Substitutions in a nanobody designed against a metallo-beta-lactamase domain-containing protein

Target sequence: MRLTQEGQLLQLTWLPRLFPVNCYLVEEKEGLTLIDAAMSFSVQGILDTAAKLNKPINRIILTHAHGDHVGALDELKQRLPSAQVYISERDAALLRGDRSLREGEPQTPIKGSVPTKITTVPDILLQEGDAVGSLTAIATPGHTPGSMSFLDERTGALIAGDALQTFRRTAVAGTVVPFFPFPAMATWNKASALESAVKLLKLSPKVLAVGHGNLLHAPIEHMKYAVEQAEQLQKKAGN

Starting nanobody, numbered sequentially along the chain: QVQLQESGGGLVQPGGSLRLSCAASGTTFGDFFIGWYRQAPGKERELVASIVQGVLIYYAESVEGRFTISRDNVKNTLYLQMNSLKPEDTAMYYCRDEEIRSWGQGTQVTVSS

Predicted structure:
């Protein structure tokens, strides 16, 4: 496990050389907000890190319901029974193993490892604009139908889950990166992902924190490049 | 019913070799994340080796160069070849698929002089 700190945001990374999987601790005044639960083997690393910060984990937020973001969820909830669990209303269906599509959304198939054995029931179903401590929830569908991103209003840090990735290079969900294609292969709808990335770029974030890859400081130019590449590739497929 | 069964453990001298097997019944191993874990008495269970996305292979630093993970999709079996065994490798060994999420009974590996 690798630790990377940016002010009040702490990135926890497993498998950093081959398949970096991130979760985050956001320090609040009275406790910690965990964003994503990584792998089932991540439980002890998360708990040990929280102990070093000397604050309880009061909240667990899931950006989306893929297996590499919810792996430690059930055991963490058992060890932290008072921690409140948050996910979008839409991805709560995926968390239960329901891969069915809804009327009015793109009908492309849901991809990636959707869990079938998660038993934790979310306490709070997030919608666009909901406040969670210092964080504002932002709907960013594309990687999954109910993917969410979180802006820390104190610092301008954007925790985008898999709306973008930064391993090998910065890319929008659904854009293939030659030496790390896996997030693109797990993406539900590329057009939705591109729209969500444009939405995030307009927030002018000061830090970009993603599910796969390193934190980016002053990420705007990297995000612009990623959006332009996705636009070009999707125009080429349309032509 | 889904069951995982580990086998191939035993008592071996330092420098020896063992091959662990894990058979799955009632389901098939997926591609997302499958691996071998170990637990020594009084310690936490730790990841030893894994196959990620069906193609990426990860080893814990303590076993890199000594252990080899592999799978046989026809036999629906996961393997761990353990060479140059050390006393600190003494543990109960478990296999796991992150999508199946079950634990088997494990297989004991004991390395003693």
């Amino acid at each position: 496990m690798r630790l990377t700190q940016e002010g009040q945001l702490l990135q926890l990374t497993w498998l950093p050389r081959l398949f970096p999987v991130n979760c985050y601790l956001v320090e609040e005044k009275e406790g910690l907000t965990l964003i994503d639960a990584a792998m089932s083997f991540s439980v002890q690393g998360i708990l040990d890190t929280a102990a070093k910060l000397n604050k309880p984990i009061n909240r667990i937020i899931l950006t989306h319901a893929h297996g590499d973001h919810v792996g430690a969820l059930d055991e963490l909830k058992q060890r932290l029974p008072s921690a409140q669990v948050y996910i979008s209303e839409r991805d709560a269906a995926l968390l239960r193993g329901d891969r069915s599509l809804r009327e009015g959304e793109p009908q492309t198939p849901i991809k990636g490892s959707v869990p079938t054995k998660i038993t934790t029931v979310p306490d709070i179903l997030l919608q666009e604009g909901d406040a969670v401590g210092s964080l504002t929830a932002i709907a960013t569908p594309g990687h999954t139908p109910g993917s969410m991103s979180f802006l820390d209003e104190r610092t301008g840090a954007l925790i985008a889950g898999d709306a973008l990735q930064t391993f090998r290079r910065t890319a929008v969900a659904g854009t293939v990166v030659p030496f790390f294609p896996f997030p693109a292969m797990a993406t539900w709808n590329k057009a939705s992902a591109l729209e969500s990335a444009v939405k995030l770029l307009k927030l002018s974030p000061k830090v970009l924190a993603v599910g796969h890859g390193n934190l980016l400081h002053a990420p705007i130019e990297h995000m612009k490049y990623a959006v332009e590449q996705a636009e070009q590739l999707q125009k080429k497929a349309g032509n | 019913q889904v069951q995982l069964q580990e086998s191939g453990g035993g008592l071996v001298q330092p420098g020896g070799s063992l091959r662990l097997s894990c058979a799955a019944s009632g389901t098939t191993f997926g591609d997302f994340f499958i691996g071998w874990y170990r637990q020594a008495p009084g310690k936490e269970r730790e990841l030893v080796a894994s196959i990620v996305q069906g193609v990426l292979i990860y080893y814990a630093e303590s076993v890199e160069g000594r252990f080899t993970i592999s799978r046989d999709n026809v036999k629906n079996t996961l393997y761990l070849q353990m060479n140059s065994l050390k006393p600190e490798d003494t543990a109960m060994y478990y296999c796991r698929d992150e999508e199946i999420r079950s634990w088997g009974q494990g297989t004991q590996v004991t390395v003693s002089s």

All structures and changes in binding were predicted by computer, and none was measured at the bench.

Candidate 1. Val55→Ile moved predicted binding neither up nor down relative to the starting design, the initial reference. In the binder's CDR2, Val55 had made no lasting contact, while the slightly longer isoleucine reached target Phe182. The added nonpolar contact brought no evident benefit, and valine was retained.

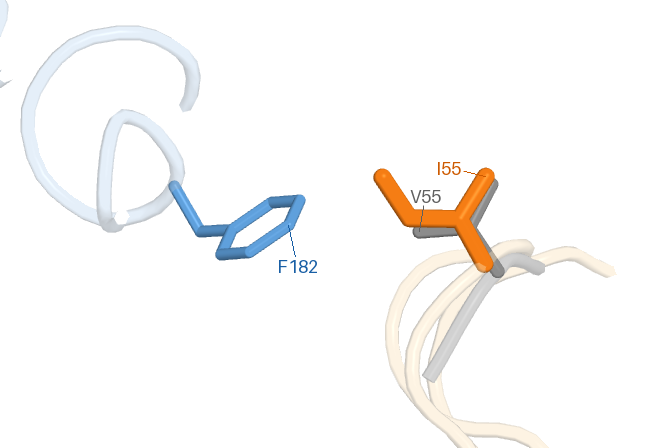
Val55→Ile beside target Phe182, with the old side chain in gray, the new one in orange and the target in blue. These views use one predicted model apiece and draw its polar contacts as dashes; only those that persist from model to model count as bonds in the text.

Candidate 2. With Phe33→Val/Glu99→Thr, the modelled complex was looser than that of the reference. Phe33 in CDR1 had rested against target Met39 and Phe41, whereas valine only grazed target Phe182. In CDR3, threonine lost the hydrogen bond from Glu99 to target Ser113, and the binder sat in a different orientation. Removing the ring from a hydrophobic patch may have unseated it, although the two effects could not be separated. Neither substitution was kept.

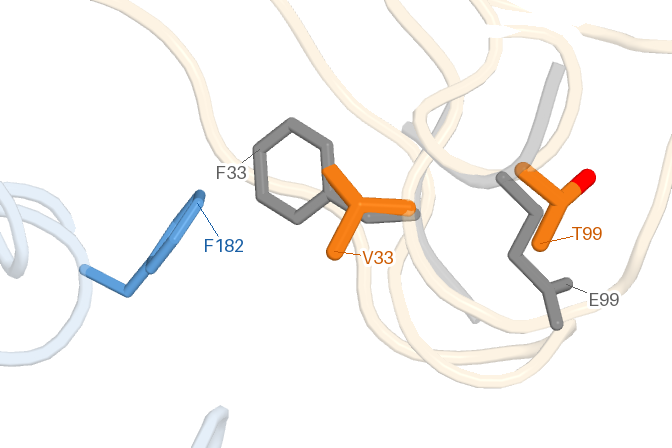
Phe33→Val/Glu99→Thr with target Phe182, showing the old binder superimposed on the new pose.

Candidate 3. Tyr58→Asn produced a gain in predicted complex formation. Both side chains at this CDR2 position lay against target Leu15, so the contacts did not explain why a small amide did better than an aromatic ring. This candidate became the reference.

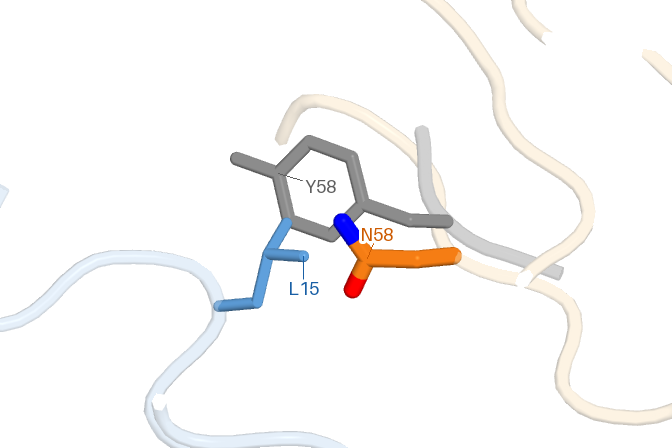
Tyr58→Asn next to target Leu15.

Candidate 4. Upon Val55→Gly/Arg101→Ser, the complex was predicted to form far less readily. In the current reference, Val55 did touch target Phe182, and glycine gave up that contact. Arg101 in CDR3 had hydrogen-bonded to the backbone of target Gly71, while the short serine merely brushed target Lys117. Binder Leu56 also left target Phe19 and Phe182, although binder Glu99 gained packing against target Ser113. Weakening both loops at once probably accounted for the loss, and the reference stood.

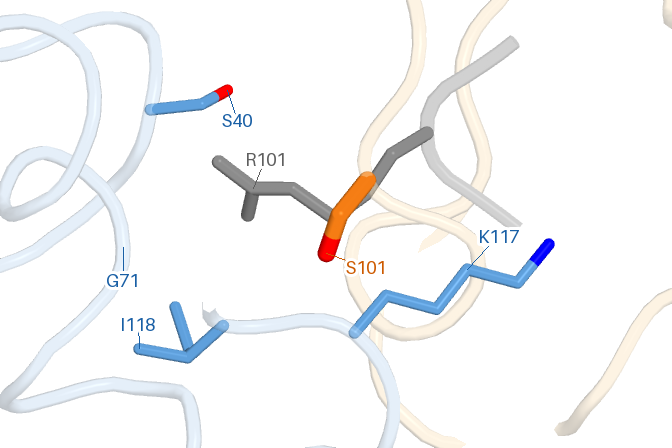
Arg101→Ser among target Ser40, Gly71, Lys117 and Ile118.

Candidate 5. Glu98→His sharply loosened the binder's computed grip on the target. Glu98 in CDR3 had lain against target Met39 and Ser40, hydrogen-bonding to both the backbone and the side chain of the serine. With histidine, no reliable binding arrangement emerged. This single substitution suggested that the carboxylate was an anchor whose geometry an imidazole ring could not reproduce. Glutamate stayed.

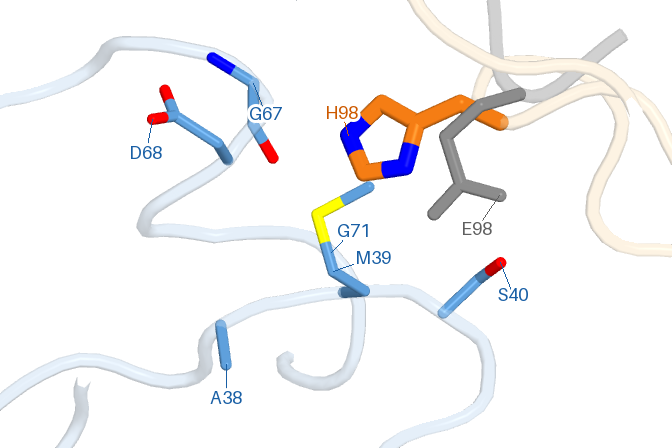
Glu98→His with target Met39, Ser40 and neighbouring residues.

Candidate 6. The Gln53→Tyr/Asn58→Gln variant was predicted to be a stronger binder than the reference. Tyrosine kept the contacts of Gln53 with target Phe19 and Phe182, plausibly offering those rings a better, aromatic partner. Gln58 lay against target Leu18 where asparagine had met Leu15, and binder Leu56 also picked up Leu18. The gain came despite binder Glu44 approaching the like charge of target Asp48. Neither substitution could be credited alone, and both entered the new reference.

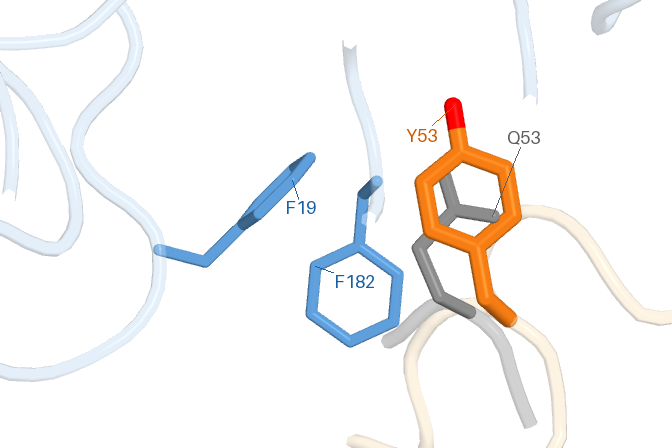
Gln53→Tyr with target Phe19 and Phe182.

Candidate 7. After Tyr53→Gly, predicted binding fell steeply. Without a side chain, this position lost target Phe19 and only skimmed Phe182. Binder Val55 also lost Phe182, and the salt bridge from framework Glu64 to target Arg17 disappeared. A new contact between binder Phe33 and target Phe19 did not compensate, nor did relief of the charge repulsion at binder Glu44. The tyrosine appeared to support the surrounding interface, and it was retained.

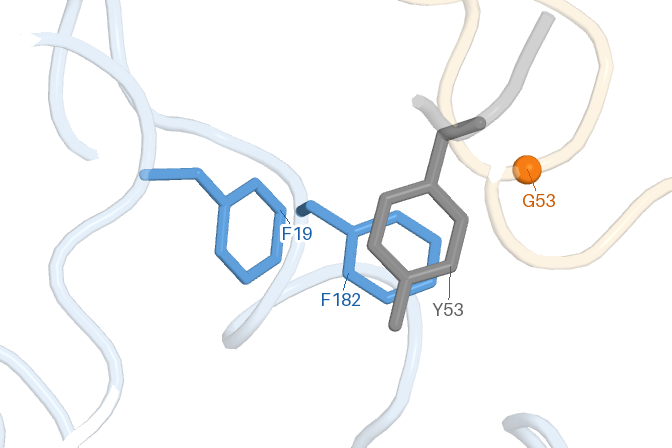
Tyr53→Gly with target Phe19 and Phe182.

Candidate 8. The complex bearing Val52→Ala/Arg96→Pro was modelled as much looser. Alanine in CDR2 still touched target Phe19, as valine had, but proline in CDR3 lost the hydrogen bond from Arg96 to target Ser40. The binder shifted: its Leu56 left target Leu18 and Phe19, its Phe33 met Phe19, and its Glu44 moved away from target Asp48. Proline may also have strained the base of the loop, though the smaller alanine could have contributed. The pair was dropped.

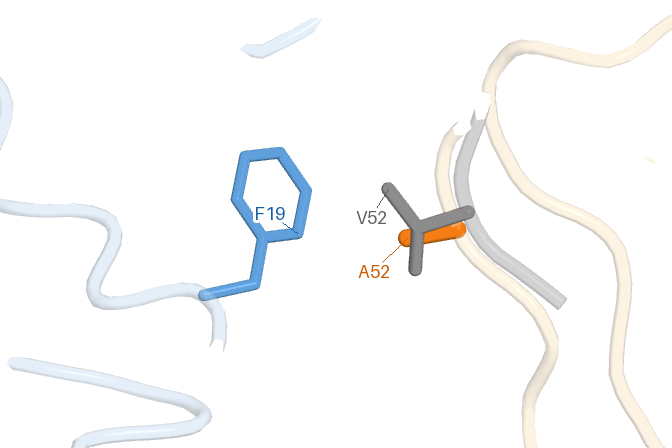
Val52→Ala beside target Phe19.

Candidate 9. Ile57→Lys/Glu99→Leu led to a gain in computed binding. Lysine in CDR2 made only glancing contact with target Leu18, like isoleucine before it. Leu99 replaced a hydrogen bond to target Ser113 with packing against the same residue. Binder Glu44 no longer sat near target Asp48, while binder Leu56 lost target Phe19. Sparing a carboxylate the cost of shedding water may have helped, as may easing the repulsion, but neither substitution was tested alone. Both were carried into the new reference.

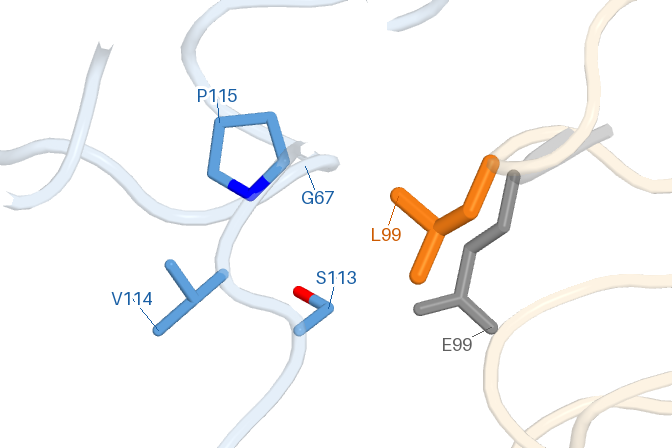
Glu99→Leu near target Gly67, Ser113, Val114 and Pro115.

Candidate 10. With Tyr53→Val/Leu99→Tyr, the complex was expected to form far less readily. The reference had placed Tyr53 against target Phe19 and Phe182, and Leu99 against target Ser113, but the variant gave no dependable placement to compare. Valine may have been too short for the two rings, or tyrosine too bulky at position 99. The reference was unchanged.

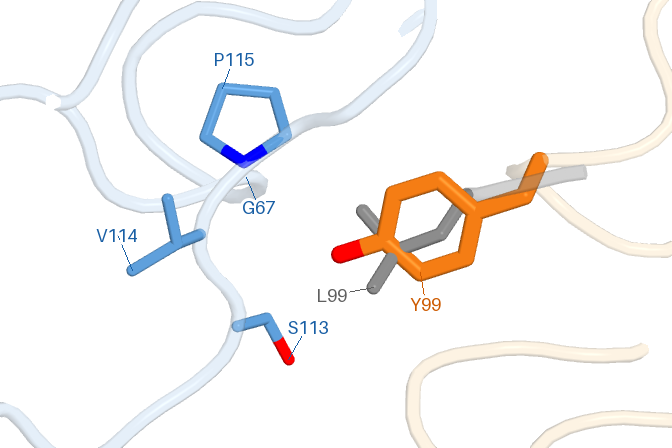
Leu99→Tyr near target Gly67, Ser113, Val114 and Pro115.

Candidate 11. The predicted hold on the target slackened with Arg96→Lys/Ile100→Val. Lysine preserved the charge but lost the hydrogen bond to target Ser40, and valine lost the faint contact of Ile100 with target Lys117. Binder Arg101 traded its bond to the target Gly71 backbone for a salt bridge with target Asp74 and a bond to the Lys117 backbone. Even these chemically conservative substitutions seemed to disturb the polar network of CDR3, and they were set aside.

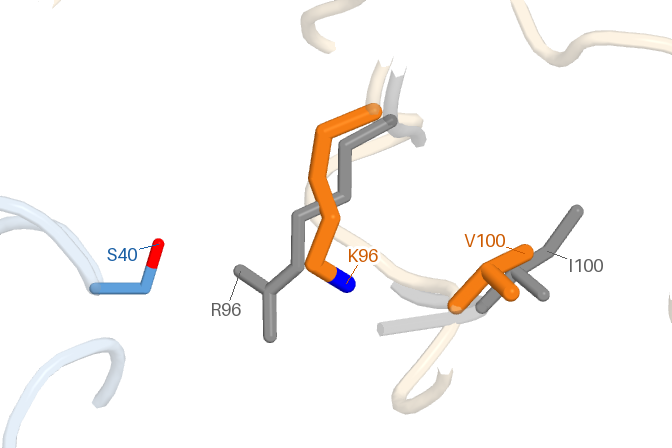
Arg96→Lys/Ile100→Val with target Ser40.

Candidate 12. Built from the same reference, Tyr53→Lys/Arg101→Met was a much weaker binder in the model. Lysine still lay against target Phe19 and Phe182, but brought a charge to a nonpolar site. Methionine kept the contact of Arg101 with target Lys117, yet could not donate its hydrogen bond to the target Gly71 backbone. Either change could have been costly, and neither was adopted.

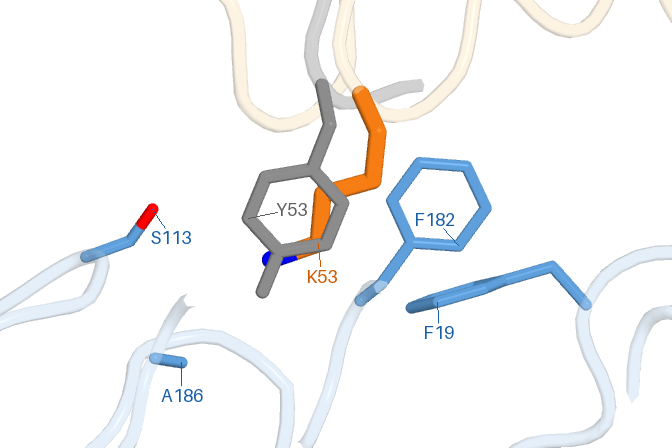
Tyr53→Lys among target Phe19, Ser113, Phe182 and Ala186.

Candidate 13. Following Tyr53→His/Glu98→Asp, computed binding dropped markedly. Histidine touched the same two target phenylalanines with a smaller, more polar ring. Aspartate, one carbon shorter than glutamate, kept a hydrogen bond to target Ser40 but lost the backbone bond and the packing against target Met39 and Ser40. This suggested that reach mattered at position 98 as well as charge, although histidine may have shared the blame. The reference stood.

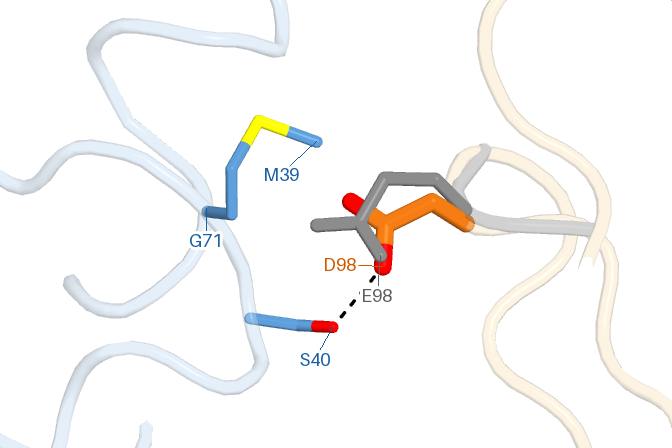
Glu98→Asp with target Met39, Ser40 and Gly71.

Candidate 14. The complex with Phe32→Gln/Leu56→Trp was predicted to be far looser. Phe32 in CDR1 had nestled against target Met39, Gly67, Asp68 and Ser113, and Leu56 in CDR2 against target Leu18 and Phe182. The variant could not be positioned with confidence. Loss of the well-surrounded ring or crowding by tryptophan might have been responsible, and both substitutions were discarded.

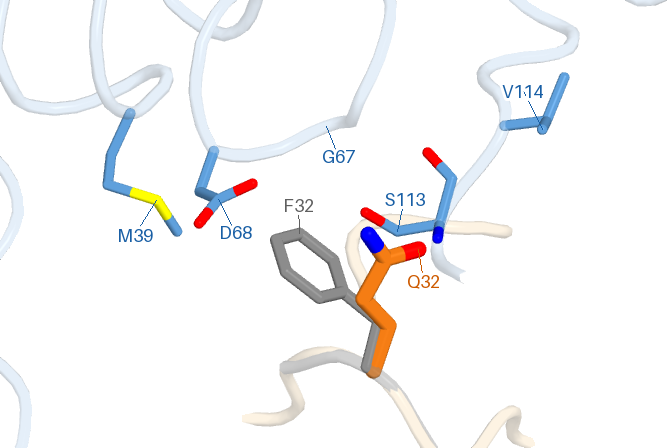
Phe32→Gln with target Met39, Gly67, Asp68, Ser113 and Val114, showing the variant superimposed on the earlier pose.

Candidate 9 was the best design overall, differing from the start by Gln53→Tyr/Ile57→Lys/Tyr58→Gln/Glu99→Leu. It was predicted to bind far better than the starting nanobody, with a confidently modelled interface.

Its sequence: QVQLQESGGGLVQPGGSLRLSCAASGTTFGDFFIGWYRQAPGKERELVASIVYGVLKQYAESVEGRFTISRDNVKNTLYLQMNSLKPEDTAMYYCRDELIRSWGQGTQVTVSS

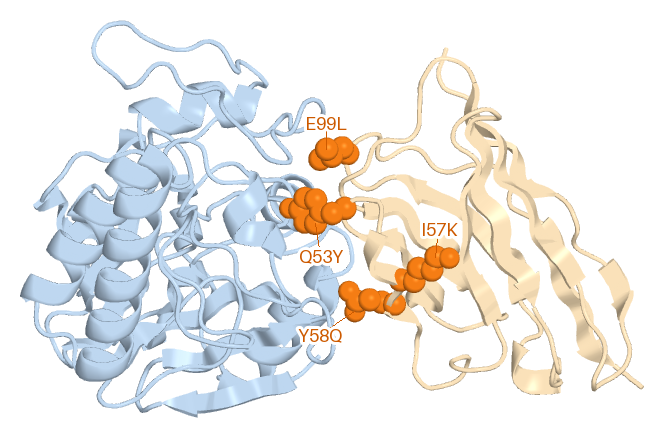
The whole final complex, with the target in pale blue, the binder in pale orange and the side chains that differ from the start as orange spheres.

The predictions favored broad nonpolar coverage of the target's loops. Binder Phe32 fitted among target Met39, Gly67, Asp68 and Ser113, while binder Phe33, Tyr37 and Leu47 gathered around target Phe41. Target Phe19 and Phe182 were served by binder Tyr53, flanked by Val52, Val55 and Leu56. An amide at binder position 58 suited the area around target Leu15 and Leu18. The best design also carried leucine at 99 and lysine at 57, whose individual contributions remained unresolved.

The favored polar contacts came from long binder side chains: Glu98 and Arg96 to target Ser40, Arg101 to the target Gly71 backbone, and Glu64 to target Arg17. The clearest things to avoid were glycine at binder position 53 and histidine at 98, each of which caused a large predicted loss by itself. On the weaker evidence of paired substitutions, the predictions also argued against shortening Glu98, replacing Arg96 or Arg101, and removing the rings of Phe32 or Phe33.